# Minibinder design against the tRNA-modification protein TsaE

An arginine projects from a helix of TsaE, the tRNA threonylcarbamoyladenosine biosynthesis protein of an unclassified Parcubacteria group organism. It borders a hydrophobic patch formed by that helix and a neighboring strand, the site of the 66-residue minibinder described here. All structures and outcomes came from computational prediction, not measurement, and real binding may differ.

Target sequence: MPQLSGRRISDGLFFLSGGPFVSIVQDMKIKSDSEKTTRRIAAILAEEIVRTKKAREAFVVALQGDLGSGKSTFARGFIRGCGIKARVPSPSFLIYRRYSTRNPKFNFENIYHLDLYRLQKNAAANELKKLGWDEIVRGRNIVLIEWADKTRGLIPKNSMRVTFFYGREENERIISIKSRR

Starting binder sequence: MSSRVLYVVLKMVAGRDEAKENGMTPEEFAKKVIEEERPKLTPEELKEVEEKGEEFVKEWKEELKQ

Modelled complex:
């Protein structure tokens, strides 16, 4: 079925020079048939972001979905798409890992990969604050957060939100990407 | 690239394995995706999508040689 809902009076209703303002918020839904495809999707998205975004603060990517739905696979592909050649292990036991971009053409200094899976929901916000969350989100960083819904109050409202759903086939995933940037 | 162009590129990457299983050539598949999205694209976006399609086809063919 074609997408019929691409027009709406957007959040904040902006009318300039007598015409309705076209919404710049766009949802993308992409079907992925494998981990390899998920990594390719993530890498292409990452390459575009590091090439085109100029941020005075962090570019936050909130990854949401059930266990095994593709969050970590996406995160690894994304980090590789940012130009990181080193092995990209899961941060599970350490809560986070930091990668330095070391590319003067990129507008971002560091990439943080956080995985909040092991944190209790009522403690996650405090643990992020202890890790220096306020400084991280104010800096010129890319931040990938798995299980981001555990700290919804700390996730910037303008974050890119990537939600993973199981599809109809065993290896199929639906990747929903929402961004206002 | 615009978010519309990016979406088309992501559709190509995401659907290529199924297209291959169904016997489509890289050129046939890229053209199919572009035609599906053409009504939503400006002329400038269409030109960019066609260029990205050529790159996609080239990359897919190179991977088949490996």
């Amino acid at each position: 079925m074609p997408q019929l809902s691409g027009r709406r009076i957007s959040d904040g209703l902006f009318f300039l020079s007598g015409g309705p303002f076209v919404s710049i918020v766009q949802d993308m839904k992409i079907k992925s048939d494998s981990e390899k495809t998920t990594r390719r999707i993530a890498a292409i998205l990452a390459e575009e972001i590091v090439r085109t975004k100029k941020a005075r603060e962090a570019f936050v990517v909130a990854l949401q979905g059930d266990l095994g739905s593709g969050k970590s696979t996406f995160a690894r592909g994304f980090i590789r798409g940012c130009g990181i050649k080193a092995r990209v292990p899961s941060p599970s036991f350490l809560i986070y890992r930091r990668y330095s971009t070391r590319n003067p053409k990129f507008n971002f200094e560091n990439i943080y990969h956080l995985d909040l899976y092991r944190l209790q929901k009522n403690a996650a916000a405090n643990e992020l604050k202890k890790l220096g969350w306020d400084e991280i989100v104010r800096g010129r960083n890319i931040v990938l957060i798995e299980w981001a819904d555990k700290t919804r109050g700390l996730i910037p409202k303008n974050s890119m939100r990537v939600t993973f759903f199981y599809g109809r086939e065993e290896n199929e995933r639906i990747i929903s990407i929402k961004s206002r940037r | 690239m615009s978010s519309r162009v990016l979406y088309v590129v992501l559709k190509m990457v995401a659907g290529r394995d199924e297209a291959k299983e169904n016997g489509m050539t890289p050129e046939e598949f890229a053209k199919k995706v572009i035609e599906e999205e053409r009504p939503k694209l400006t002329p400038e976006e269409l030109k960019e999508v066609e260029e990205k399609g050529e790159e996609f086809v080239k990359e897919w063919k190179e991977e088949l040689k490996q």

The arginine is the target's R40. The patch comprises its strand residues M28 and I30 and helix residues I41, I44 and L45, with D33, K36 and E48 around the rim. The starting binder laid helix 1 across the patch and reached R40 from helix 3. Each mutant was made from, and compared with, the working design, meaning the best one up to that point. Mutated positions always belong to the binder.

## Helix 1 along the hydrophobic patch

The first mutant combined Y to W at position 7 with V to A at position 9. The tyrosine had packed against the target's M28 and I30, and the valine against its I44. The pair was predicted to be strongly deleterious. The tryptophan lay on M28 and K29, the alanine hardly reached I44, and the binder shifted, drawing its A14 away from the target's I41. Poorer coverage of the patch is a likely cause, though the mutations cannot be judged separately.

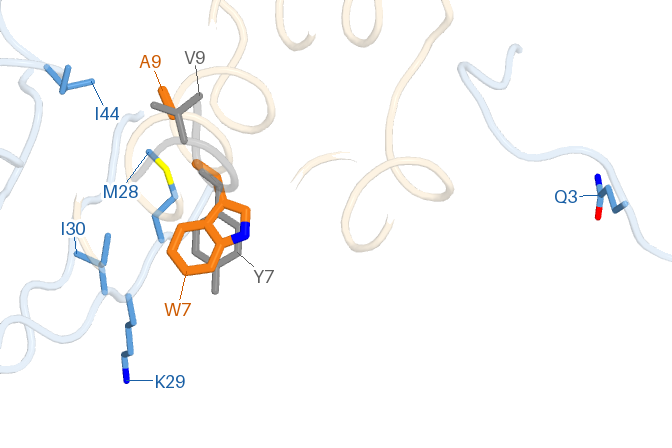
Y to W at position 7 and V to A at position 9 near the target's M28, K29, I30 and I44, with old side chains gray, new ones orange and target residues blue. Dashes in these pictures mark polar contacts in a single prediction; only those that persist from model to model count as bonds in the text.

Next came V to D at position 13 with R to E at position 16. The valine had rested on the target's R40 and I44, while the binder's arginine sat near the like charge of R40. This mutant was predicted to bind far more weakly. The aspartate kept the valine's partners and formed a salt bridge with R40, whereas the glutamate found no lasting contact. The cost of stripping water from a carboxylate beside I44 may have outweighed the new bridge.

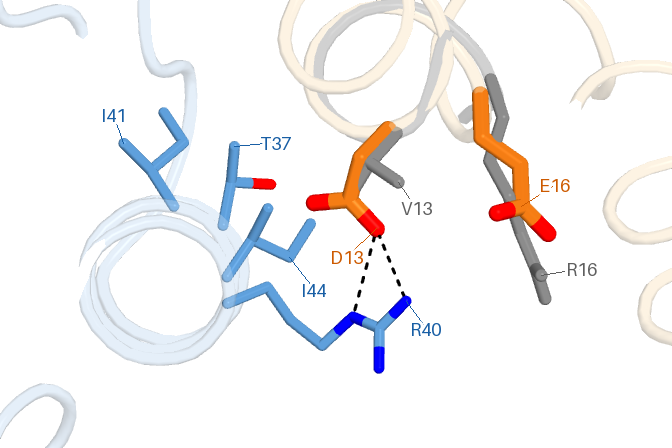
V to D at position 13 and R to E at position 16 near the target's R40 and I44, with the old binder superimposed on the new pose.

Y to N at position 7 replaced only the ring that lay over the target's M28 and I30. It was computed to be unfavorable. The asparagine retained M28 but lost I30, suggesting that a short polar side chain covered this nonpolar stretch of strand less well.

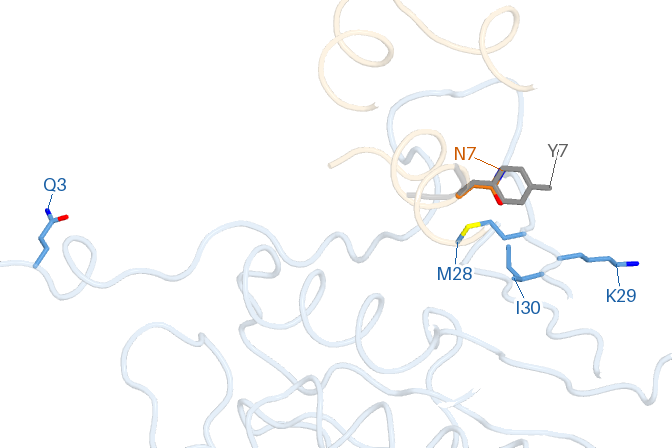
Y to N at position 7 beside the target's M28, K29 and I30.

V to W at position 13 put a large ring where the valine had met the target's R40 and I44. The prediction was essentially neutral. Tryptophan packed on the same residues, so there was apparently room for its bulk but little to gain from it.

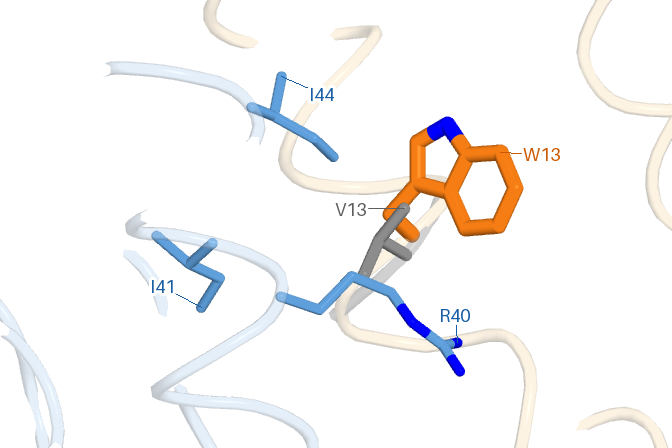
V to W at position 13 beside the target's R40, I41 and I44.

## The charged rim and the center of the patch

One mutant paired E to D at position 18 with E to F at position 63. The binder's E18 had only grazed the target's D33, while its E63 formed a salt bridge with R40. Together the mutations were predicted to be deleterious. The aspartate still grazed D33, and the phenylalanine merely brushed the target's K36. The binder's R16 also came near K36, and its A14 left I41. Loss of the salt bridge is a plausible explanation, although it was not isolated.

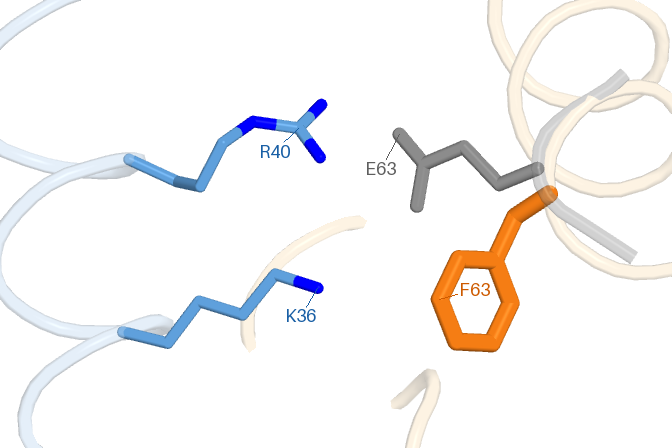
E to F at position 63 near the target's K36 and R40.

R to E at position 4 was tried with L to I at position 10. The arginine had no stable partner, and the leucine sat on the target's I30, I41 and I44. Predicted binding was about unchanged. Position 4 stayed out of contact, the isoleucine exchanged I44 for M28, and the binder's L6 picked up the target's I24. An aliphatic side chain of equal size seemed to redistribute the packing without improving it.

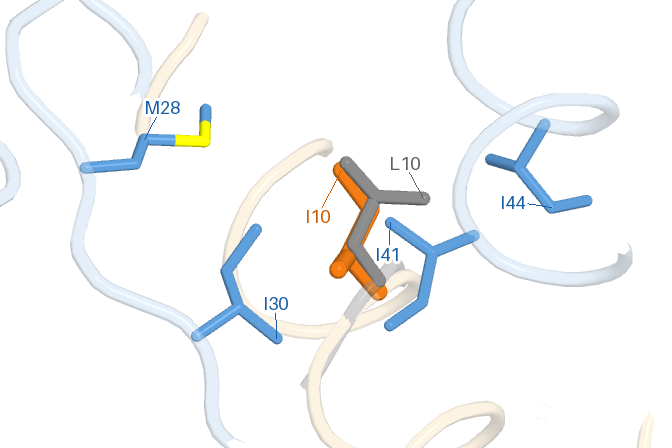
L to I at position 10 among the target's M28, I30, I41 and I44.

D to N at position 17 altered a carboxylate that had been close to the target's D33, itself negatively charged. The mutation was predicted to be beneficial and was carried into the working design. The asparagine packed against D33 and hydrogen-bonded to it, probably turning a repulsion into an attraction with almost no change of shape. Elsewhere, the binder's E59 formed a salt bridge with R40 and its E63 was now only brushing K36, while its Y7 and A14 lost their packing on I30 and I41, respectively.

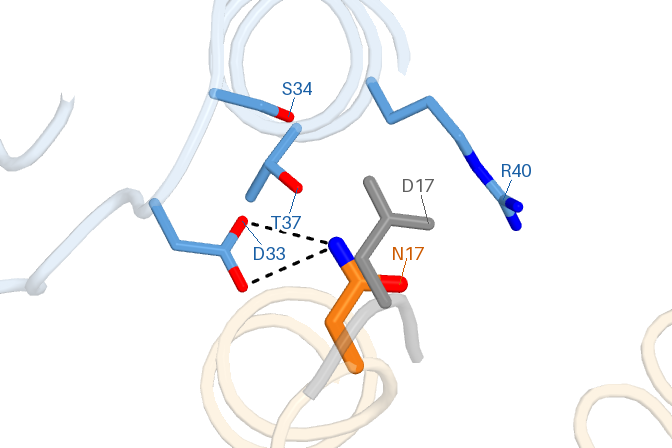
D to N at position 17 near the target's D33, S34, T37 and R40.

L to F at position 10 was then combined with E to D at position 63. The leucine had packed on the target's I30, I41 and I44, and the glutamate lay at the fringe of K36. This mutant was predicted to bind more tightly, and both mutations joined the working design. The phenylalanine kept the leucine's partners and added M28 and L45, while the aspartate remained at the fringe of K36. As the pose shifted, the binder's V13 left I44 and its R16 approached K36. A ring bridging the target's strand and helix is the likeliest source of the gain, but the aspartate may have contributed.

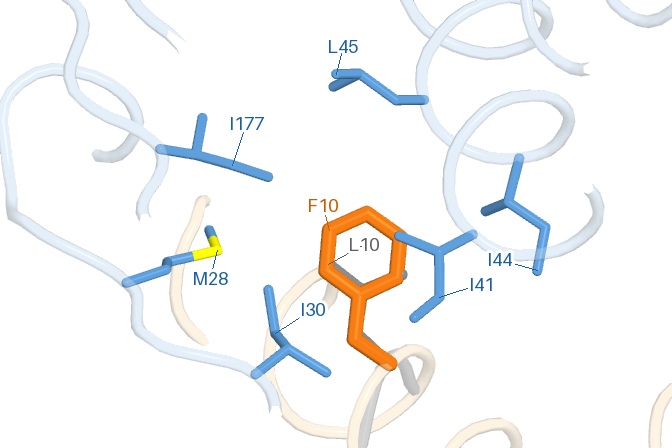
L to F at position 10 among the target's M28, I30, I41, I44 and L45.

## The N-terminus and helix 3

M to F at position 1 came with E to S at position 59. The methionine had packed on the target's E48 and hydrogen-bonded to it through the backbone, and the glutamate had packed on R40 and formed a salt bridge with it. The combination was computed to be highly unfavorable. The phenylalanine kept the packing but not the hydrogen bond, the serine offered R40 only an uncharged hydrogen bond, and the binder's L6 came off the target's M28. Weakened anchoring at either end of the site could account for the result.

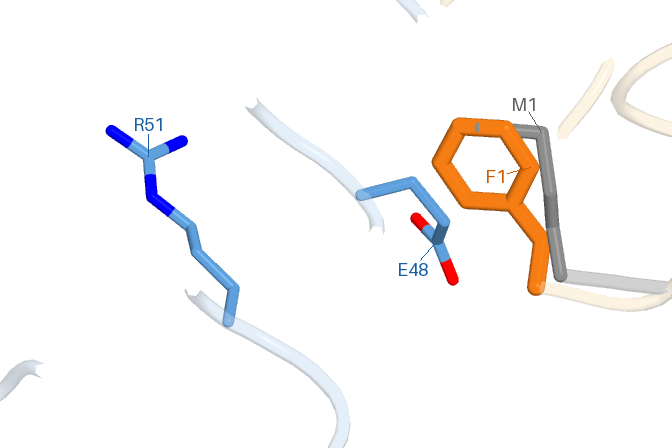
M to F at position 1 near the target's E48 and R51.

D to A at position 63 removed a carboxylate that was only just in reach of the target's K36. Predicted binding became much weaker. The alanine had no persistent partner, and losing so faint a contact does not explain the size of the effect. The aspartate may have supplied longer-range attraction to K36 and R40.

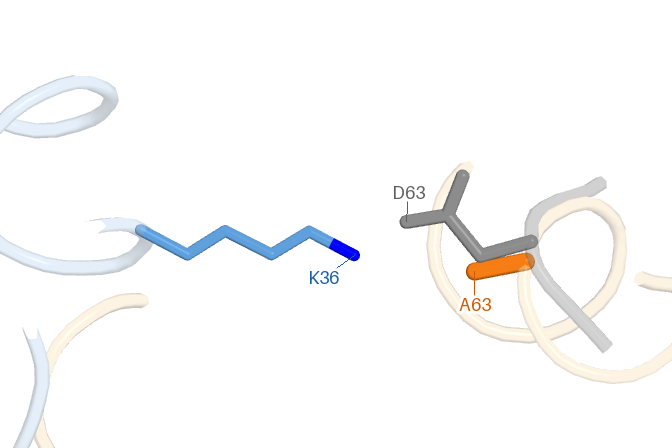
D to A at position 63 near the target's K36.

## Helix 1 opposite the strand and loop

F to Y at position 10 was made together with N to H at position 17. The phenylalanine had spanned the target's M28, I30, I41, I44 and L45, and the asparagine had hydrogen-bonded to D33. The pair was predicted to be severely deleterious. The binder could not be placed reliably, so its new contacts are unknown. A hydroxyl in the nonpolar patch or a bulkier ring beside D33 might each be responsible.

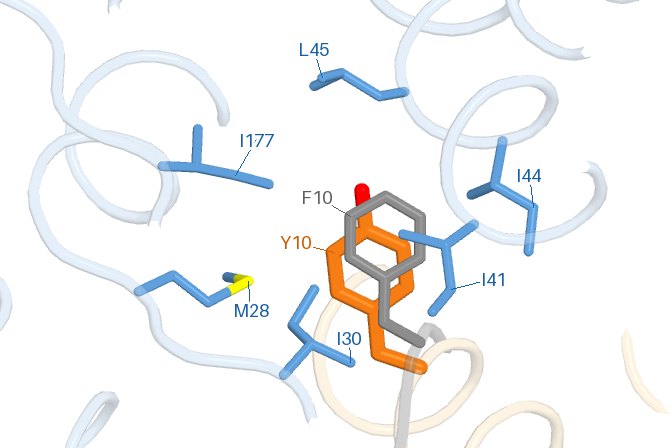
F to Y at position 10 with the target's M28, I30, I41, I44 and L45.

A to Q at position 14 lengthened a side chain in light contact with the target's I30, K31, D33 and T37. Weaker binding was predicted. The glutamine packed on I30 and K31 and hydrogen-bonded to the K31 backbone, and the binder's D63 formed a salt bridge with K36. However, the pose moved and the binder's L6 lost M28. The longer side chain may have made its own contacts at the expense of the fit of the whole helix.

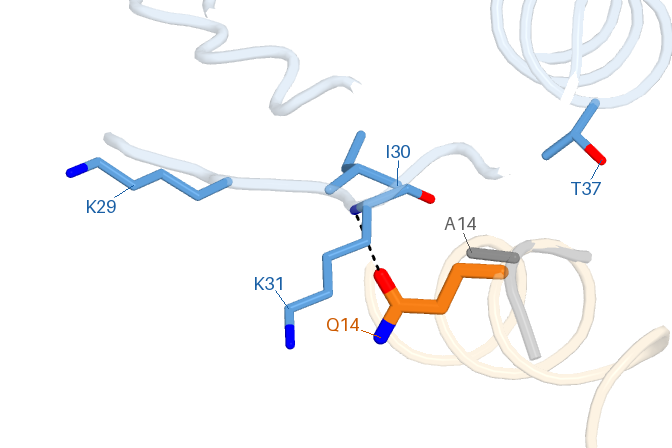
A to Q at position 14 beside the target's K29, I30, K31 and T37.

## The periphery and the start of helix 1

M to V at position 1 changed the residue that packed on the target's E48 and made a backbone hydrogen bond to it. This was computed to be unfavorable. The valine preserved both interactions and the binder's D63 gained a salt bridge with K36, but its L6 moved from M28 to E48. Methionine's long, flexible chain may have let the start of the helix sit better on the patch.

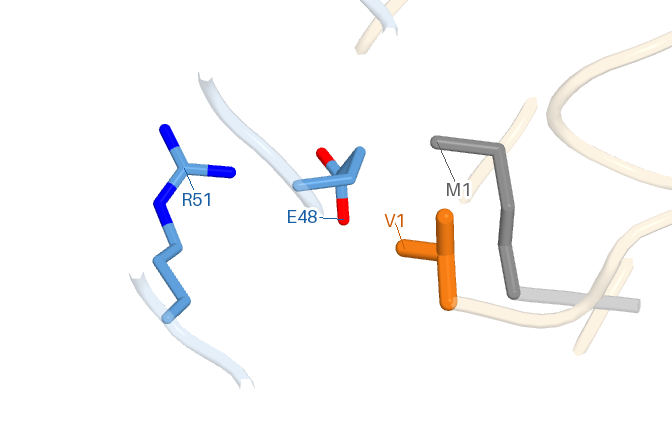
M to V at position 1 near the target's E48 and R51.

K to E at position 58 and L to E at position 64 affected helix 3 residues with no regular target partner. The outcome was predicted to be neutral, and the working design was kept. Neither glutamate engaged the target, although the binder's R16 was no longer near K36. Extra negative charge away from the contact surface seemed to matter little.

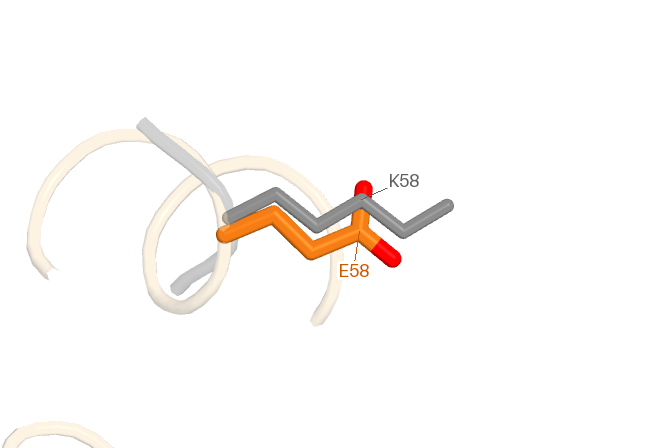
K to E at position 58, with no target residue near enough to be shown.

L to F at position 6 was paired with A to Q at position 14. The leucine had packed on the target's M28, and the alanine had lightly touched I30, K31, D33 and T37. The mutant was predicted to bind much more weakly, and no dependable pose emerged. Glutamine alone had done less harm, so the phenylalanine probably added to it, perhaps by crowding the patch.

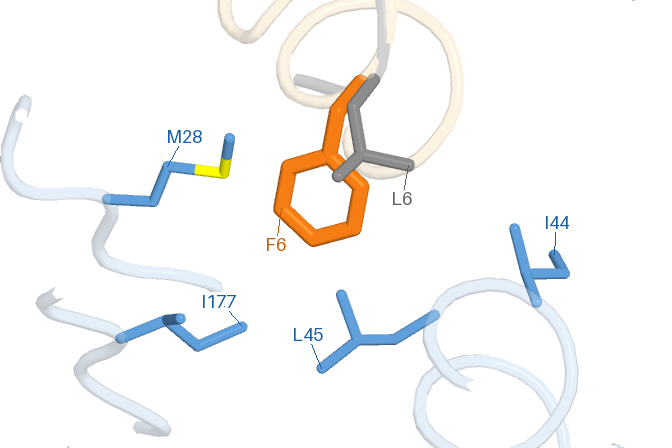
L to F at position 6 near the target's M28, I44 and L45, with the mutant superimposed on the earlier design's pose.

S to Y at position 3 accompanied V to L at position 13. The serine had skimmed the target's Q26 and M28, and the valine had packed on R40. The computed effect was strongly unfavorable. The tyrosine packed on Q26 and M28 and the leucine on R40, I41 and I44, but the binder shifted and its L6 again lost M28. Because position 13 had accepted tryptophan, the tyrosine is the likelier cause, though that earlier test used a different working design.

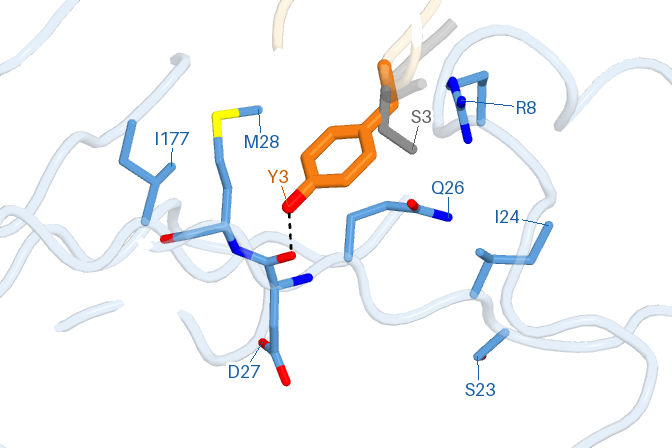
S to Y at position 3 near the target's I24, Q26, D27 and M28.

## The overall interface

The best design carried D to N at position 17, L to F at position 10 and E to D at position 63. It was predicted to bind far more tightly than the starting binder, with a confidently modelled interface.

Final binder sequence: MSSRVLYVVFKMVAGRNEAKENGMTPEEFAKKVIEEERPKLTPEELKEVEEKGEEFVKEWKEDLKQ

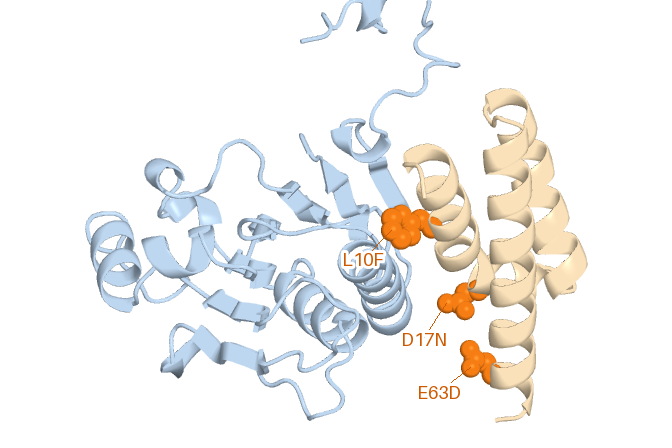
The final complex, with the target pale blue, the binder pale orange and side chains that differ from the start as orange spheres.

The predictions favor a large nonpolar side chain at binder position 10, with phenylalanine reaching the target's M28, I30, I41, I44 and L45. Around it, the best design kept L6 and Y7 on the target's M28, V9 on its I44 and V13 on its R40. At the rim, the predictions favor a neutral hydrogen-bond donor at position 17 facing D33, methionine at position 1 against E48, and acidic residues at positions 59 and 63 toward R40 and K36. The evidence for positions 10 and 59 came only from paired mutations.

The predictions argue against a negative charge facing D33, a short polar residue at position 7, and removal of the acid at position 63. They also favor keeping position 14 small and, less certainly, avoiding a carboxylate at position 13, tyrosine at position 10, or aromatic rings at positions 3 and 6. New local contacts were repeatedly accompanied by weaker predicted binding when the binder's L6 came off the target's M28.